The target is a YopX protein domain-containing protein from Bacillus, possibly a single domain of it: MRDKNGNTVELGNTIRFDEDHFGVGRERTVVTRFDGELGFEAYPNKSKEVIGLKHWQDEFEIVS

The starting design is an 81-residue minibinder: NRRRRKIIRYIDSIEVLLKQAKKTKNKKEKKEQLEIIEKELEKLEKEVKEAPEDDEEFLGIVIEVMYQLIQVFLDLRRQNA

The predicted pose of the binder on its target:
């Protein structure tokens, strides 16, 4: 799994999306889904739903 | 295929946004969520319109999904009016 700059994504990274797709900010913490894939919480503190990062690799960059 | 990934991402985000909007009780907050959904739907429509015709089966499925999402969005907006 790599970000849009080609850097390897790891659990616990902070990532920034190019757009605020959910209206609650562009930054997320990389977490694991139940199936073991890397993802992010769409609505931190409101929903437990985790979206997989597989289709987002050209939309985000690692910031820390 | 980069455009196919964009289309899937917009569908995924709209589905999550609609699910959250259904749960939201505050009318002002729900209205703000619906405005975000409307903008995401516009971006999805743009990507579908700009897609090359050589992926006809995929686009046919996407168009049907898109119209279903629009129907759910309109129902929620009407209920929140």

The site lies mostly on target loops, where H21, F22, Y43, I51, H55 and W56 sit among charged residues such as E19, K46, E49 and E59. The binder meets it with helices 1 and 2. All structures and outcomes here are computed, and none is measured. Each trial changes the incumbent, the best binder so far, and is compared with it.

Trial 1. Are K19L, Q20R, E29K and E40K predicted to disrupt association with the target?

Result: Yes, predicted association is disrupted. In the incumbent, binder K19 and E29 form salt bridges with target E49 and K46, Q20 rests against target Y43, and E40 hydrogen-bonds to target H21. The variant has no reliable placement. Losing both charge pairs may contribute, but no single change can be blamed.

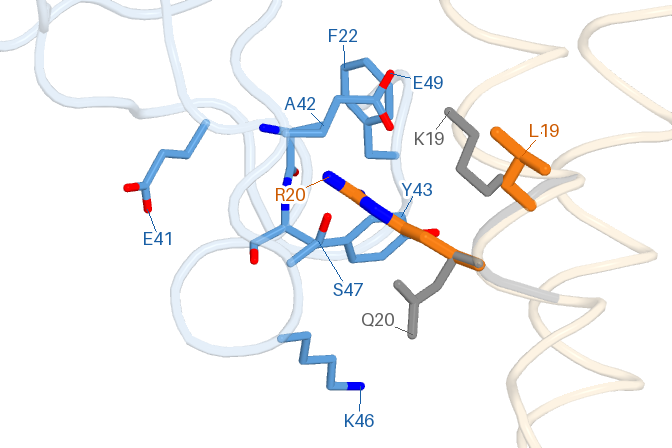
K19L and Q20R are laid onto the earlier pose near target Y43 and E49, with old side chains gray, new ones orange and target residues blue. Here and below, any dashes link polar atoms that lie close in one sampled model; the text goes by what most predictions agree on, which may be fewer bonds.

Trial 2. Can I order R9M with V16R and expect to keep binding?

Result: Yes, predicted binding holds steady, and the incumbent stays. On helix 1, M9 gives up the arginine's contacts with target H55, W56, D58 and E59. Binder position 16 leaves target F22 and I51 for H55. The pose is different, so this says little about tolerance in the original one.

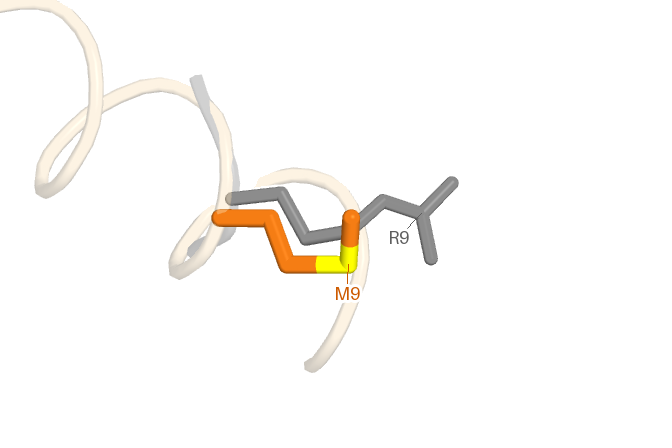
R9M is shown with the old binder laid onto the new pose and no target residue close enough to draw.

Trial 3. What do R9K and E40Q do to predicted affinity?

Result: Nothing meaningful; predicted affinity holds, and neither is kept. Binder K9 pairs with target E59, where arginine pairs with D58. Binder Q40 removes a negative charge near target E19 and hydrogen-bonds to the backbone of target H21. Losses elsewhere, including binder E29's bridge to target K46, may offset any benefit.

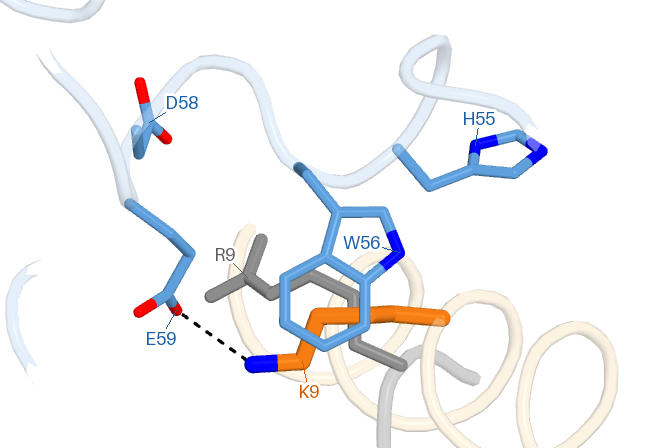
R9K is shown with target H55, W56, D58 and E59.

Trial 4. Good or bad for modelled binding: N1Q, E29K, K43E and L76F?

Result: Bad, in the prediction. Binder N1 and L76 have no stable target contact, whereas E29 and K43 on helix 2 pair with target K46 and E19. The charge reversals are the likelier cause, though the variant's position is too uncertain to confirm repulsion.

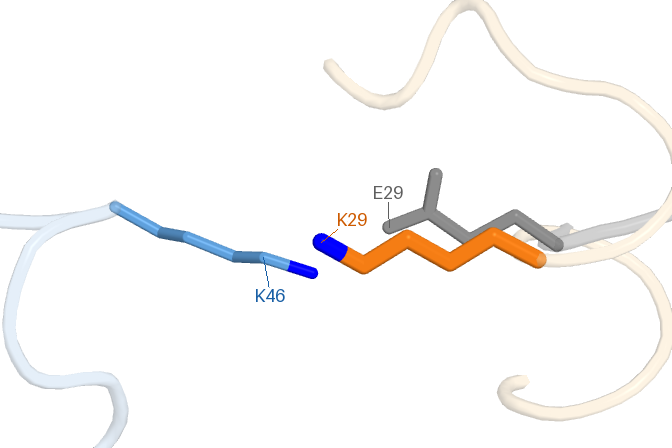
E29K is laid onto the earlier pose beside target K46.

Trial 5. Do R9E and L17F disrupt the modelled association?

Result: Yes, modelled association weakens, and no dependable pose emerges. R9E puts an acid where the incumbent meets target D58 and E59, while L17F enlarges a side chain already against target F22 and Y43. Repulsion, crowding or both could be responsible.

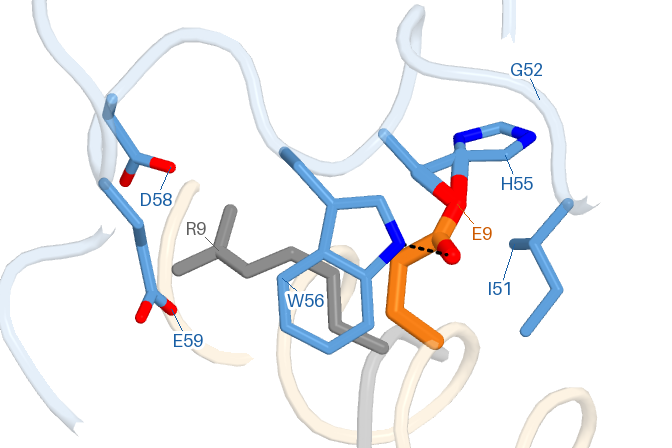
R9E is shown with target H55, W56, D58 and E59.

Trial 6. Can I order V16R with Q20E without expecting to lose binding?

Result: No, binding is predicted to drop. Binder V16 lies against target F22 and I51, and Q20 against target Y43, but their replacements cannot be placed with confidence. V16R also appears in the neutral trial 2, so its effect may depend on what accompanies it.

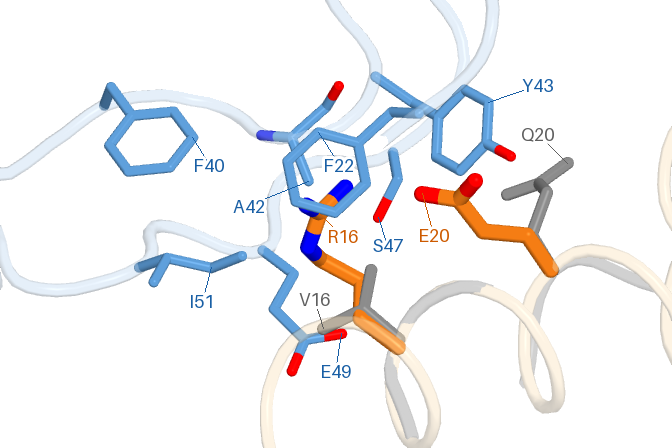
V16R and Q20E are laid onto the earlier pose near target F22, Y43, E49 and I51.

Trial 7. What do I8N, R9K, I36V and E40H do to computed affinity?

Result: They raise computed affinity greatly, and all four enter the incumbent. The pose shifts. Binder N8 keeps the contact with target H55, and K9 bridges to target E59. On helix 2, V36 settles against target F22, which isoleucine only grazes. Binder H40 also meets that ring, hydrogen-bonds to the backbone of target H21 and removes the acid near target E19. Trial 3 includes R9K and removes that acid without gain, so better packing around F22 is a plausible explanation, though no change is isolated.

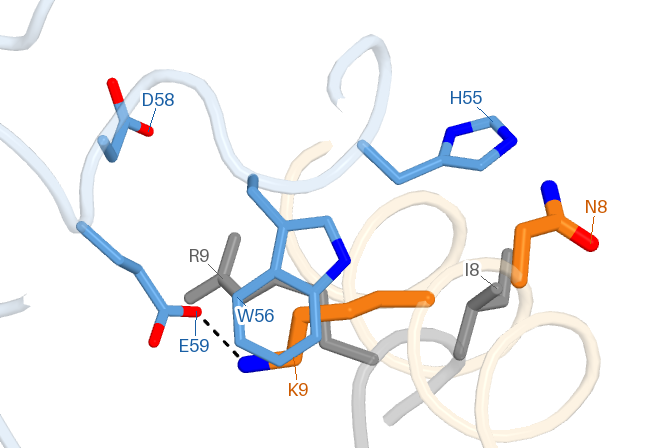
R9K and I8N are shown with target H55, W56, D58 and E59.

Trial 8. Good or bad for predicted binding: R5E with Q33L?

Result: Bad; predicted binding falls. Binder R5 touches target H55 and Q57 and bridges to D58, while E5 offers only a hydrogen bond to H55. Binder position 33 contacts target Y43 either way, which points to the charge reversal as the probable cost.

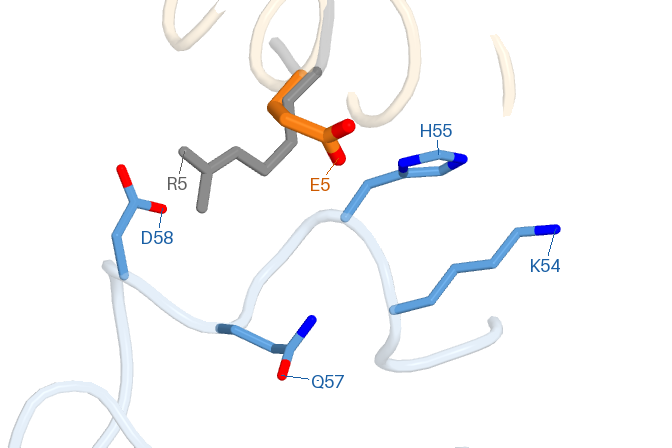
R5E is shown with target K54, H55, Q57 and D58.

Trial 9. Are D12S and V36M expected to disrupt association?

Result: Yes, association is expected to weaken. Binder position 12 only brushes the target before and after. M36 loses valine's packing against target F22, and binder L17 and Q20 lose contacts with target Y43 and S47. The longer methionine may fit less neatly, even though helix 1 gains contacts with F22.

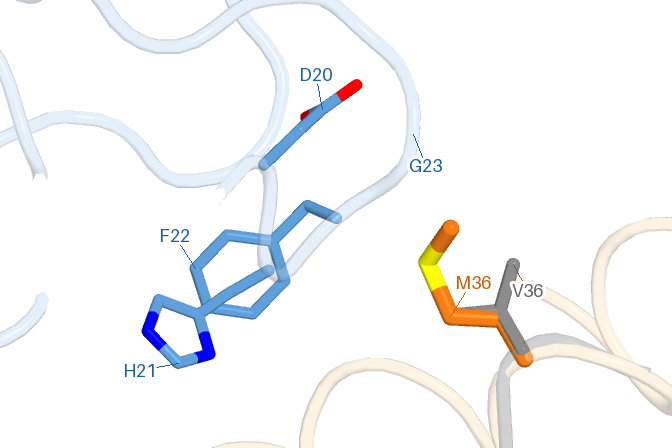
V36M is shown near target H21 and F22, with the old binder laid onto the new pose.

Trial 10. Can I order R5K, N8R, K9M and K19R and expect binding to survive?

Result: No, predicted binding drops sharply. Binder R8 and R19 preserve their predecessors' contacts. K5, however, loses arginine's hold on target H55, Q57 and D58, and M9 cannot bridge to target E59. Releasing both links to this acidic patch probably matters, and positive charge alone seems insufficient at binder position 5.

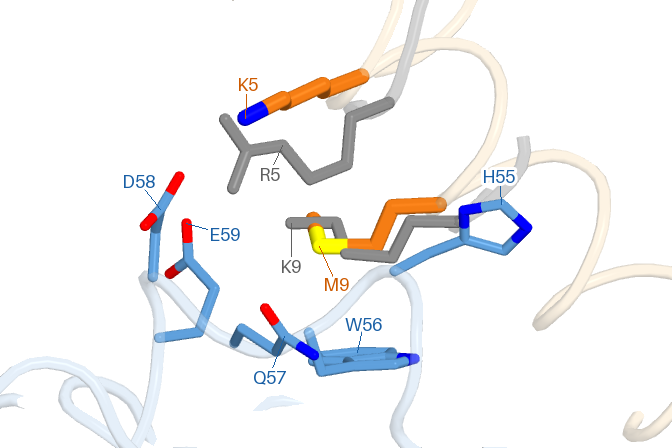
K9M and R5K are shown with target H55, W56, Q57, D58 and E59.

Trial 11. What do K19N and Q20K do to modelled affinity?

Result: They lower modelled affinity. The short, neutral binder N19 loses both packing and a salt bridge with target E49. Binder K20 lies against target S47 and E49 but lacks glutamine's hydrogen bond to S47 and contact with Y43. Either change could account for the decline.

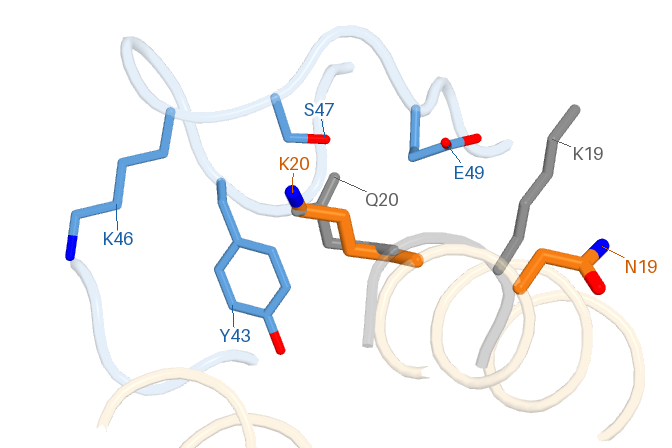
Q20K and K19N are shown with target Y43, K46, S47 and E49.

Trial 12. Good or bad for computed binding: V16K with K23N?

Result: Very bad for computed binding. Binder V16 nestles against target E49 and I51, and K23 pairs with that same glutamate. The variant has no trustworthy pose, so it is only an inference that it suffers from a charge beside nonpolar I51 and a missing salt bridge.

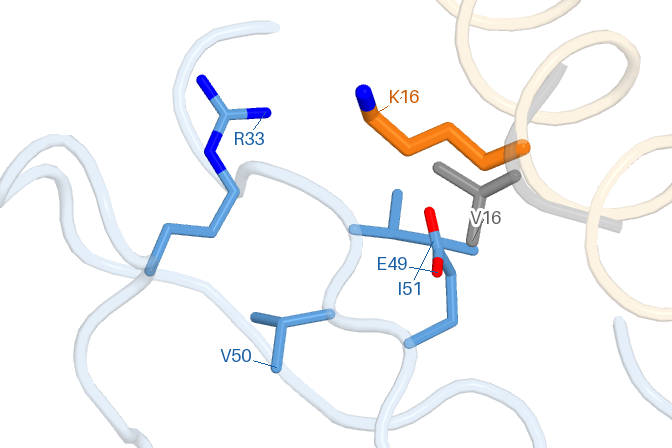
V16K is shown with target R33, E49, V50 and I51.

Trial 13. Do R2G and Q20E disrupt the predicted association?

Result: No, predicted association is promoted, and both join the incumbent. Binder position 2 makes no lasting target contact. E20 trades glutamine's hydrogen bond to target S47 for bonds to the backbone of target K48 and E49. A carboxylate is a good acceptor for backbone NH groups, which may outweigh the like charge on E49. Q20E also appears in the losing trial 6, but with V16R and on an earlier incumbent.

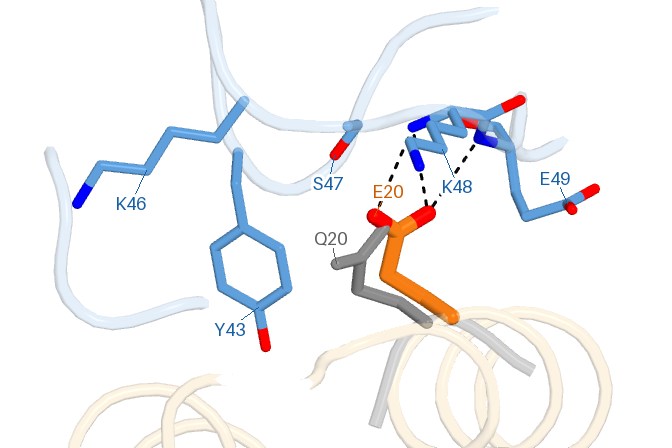
Q20E is shown with target Y43, S47, K48 and E49.

Trial 14. Can I order I11L with S13T without a predicted loss of binding?

Result: Yes, binding is predicted to improve, and both are carried forward. Binder position 11 stays off the interface. S13 only skims target I51 and W56, whereas T13 presses against target F22 and W56, plausibly through its extra methyl group. An indirect effect of I11L remains possible. The gain comes despite binder K19 losing its salt bridge to target E49.

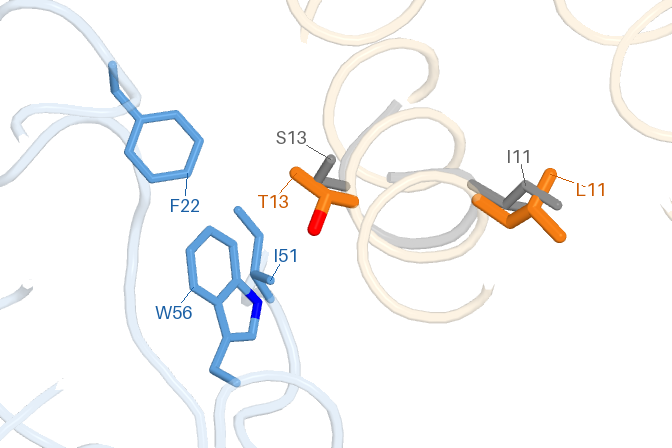
S13T and I11L are shown with target F22, I51 and W56.

Trial 15. What do E20S and E47N do to expected affinity?

Result: They lower expected affinity. Binder S20 hydrogen-bonds to target S47 but gives up the bonds to the backbone of target K48 and E49. Binder position 47 has no steady contact in either form, so serine's shorter reach is the likelier cause.

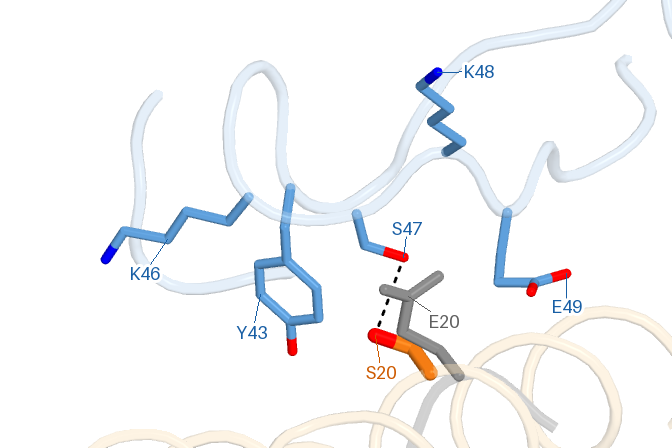
E20S is shown with target Y43, S47, K48 and E49.

Trial 16. Good or bad for predicted binding: G60K with V72T?

Result: Neither; predicted binding is about the same, and the incumbent stays. Both positions lie on binder helix 3 and engage the target neither before nor after, which fits the lack of effect.

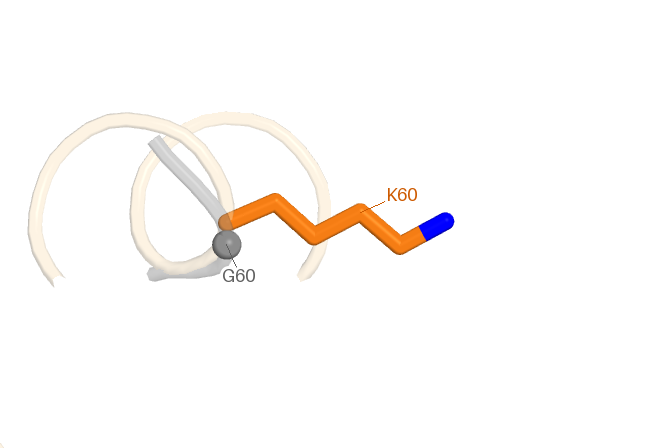
G60K is shown with no target residue near enough to draw.

Trial 17. Do N8E, E20A, Q33R and K43M disrupt the computed association?

Result: Yes, computed association is disrupted. Binder positions 8 and 33 still touch target H55 and Y43, and K43M removes only a glancing contact. Binder A20 cannot make glutamate's hydrogen bonds to the target backbone, a likely cost that echoes trial 15. New links from binder D12 to target R33 and G52 do not rescue the variant.

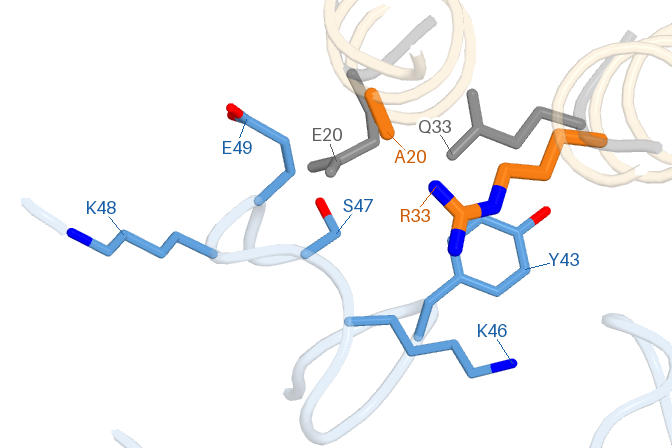
E20A and Q33R are shown with target Y43, S47, K48 and E49.

Trial 18. Can I order R5I, T13L, L17W and Q33Y and expect to keep binding?

Result: No, predicted binding falls steeply. R5I removes a salt bridge to target E59 and hydrogen bonds to the backbone of target H55 and Q57. The other changes enlarge side chains already touching target F22, Y43 or W56. Lost polar contacts and crowding are both plausible, but there is no reliable pose to distinguish them.

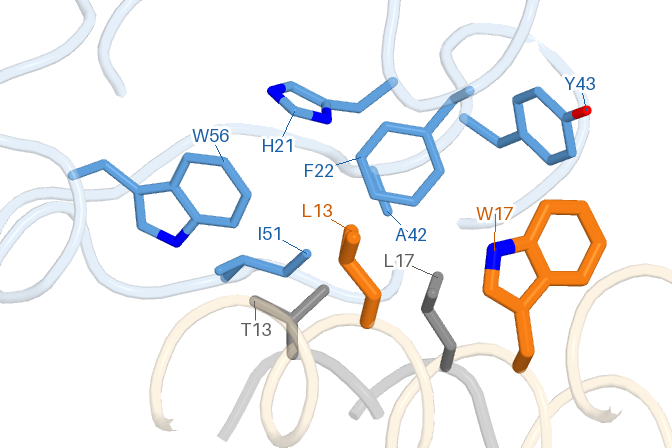
L17W and T13L are shown with target F22, Y43, I51 and W56.

The best design is the incumbent from trial 14, which carries R2G, I8N, R9K, I11L, S13T, Q20E, I36V and E40H. Its interface is confidently modelled, and it is predicted to bind far better than the start.

Its sequence is: NGRRRKINKYLDTIEVLLKEAKKTKNKKEKKEQLEVIEKHLEKLEKEVKEAPEDDEEFLGIVIEVMYQLIQVFLDLRRQNA

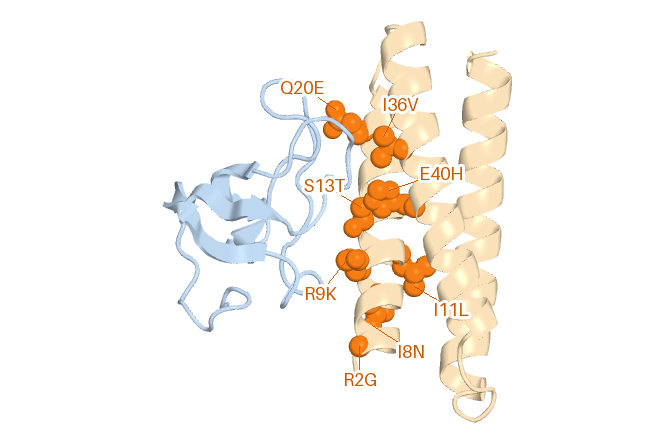
The final complex is shown with the target pale blue, the binder pale orange and side chains that differ from the start as orange spheres.

The predictions favor a binder whose first helix grips a polar patch on either side of an aromatic center. On one side, they favor arginine at binder position 5 and lysine at 9, both lying against target H55 and pairing with target E59, with binder N8 alongside. On the other, they favor glutamate at 20 to accept hydrogen bonds from the backbone of target K48 and E49, flanked by lysines at 19 and 23 that reach target E49.

In the center, the predictions favor side chains of modest size. Binder T13, V16 and L17 together cover target F22, Y43, I51 and W56. From helix 2, binder Q33 meets target Y43, V36 meets target F22, and H40 meets target H21 and F22.

They disfavor acids at binder positions 5 and 9, charge reversals at 29 and 43, short or basic residues at 20, and extra bulk at 13, 17 or 36. A positive charge at 16 breaks even only in a different pose. Because every trial combines changes, these preferences are inferred from patterns of contacts and outcomes, and none is established for a residue alone.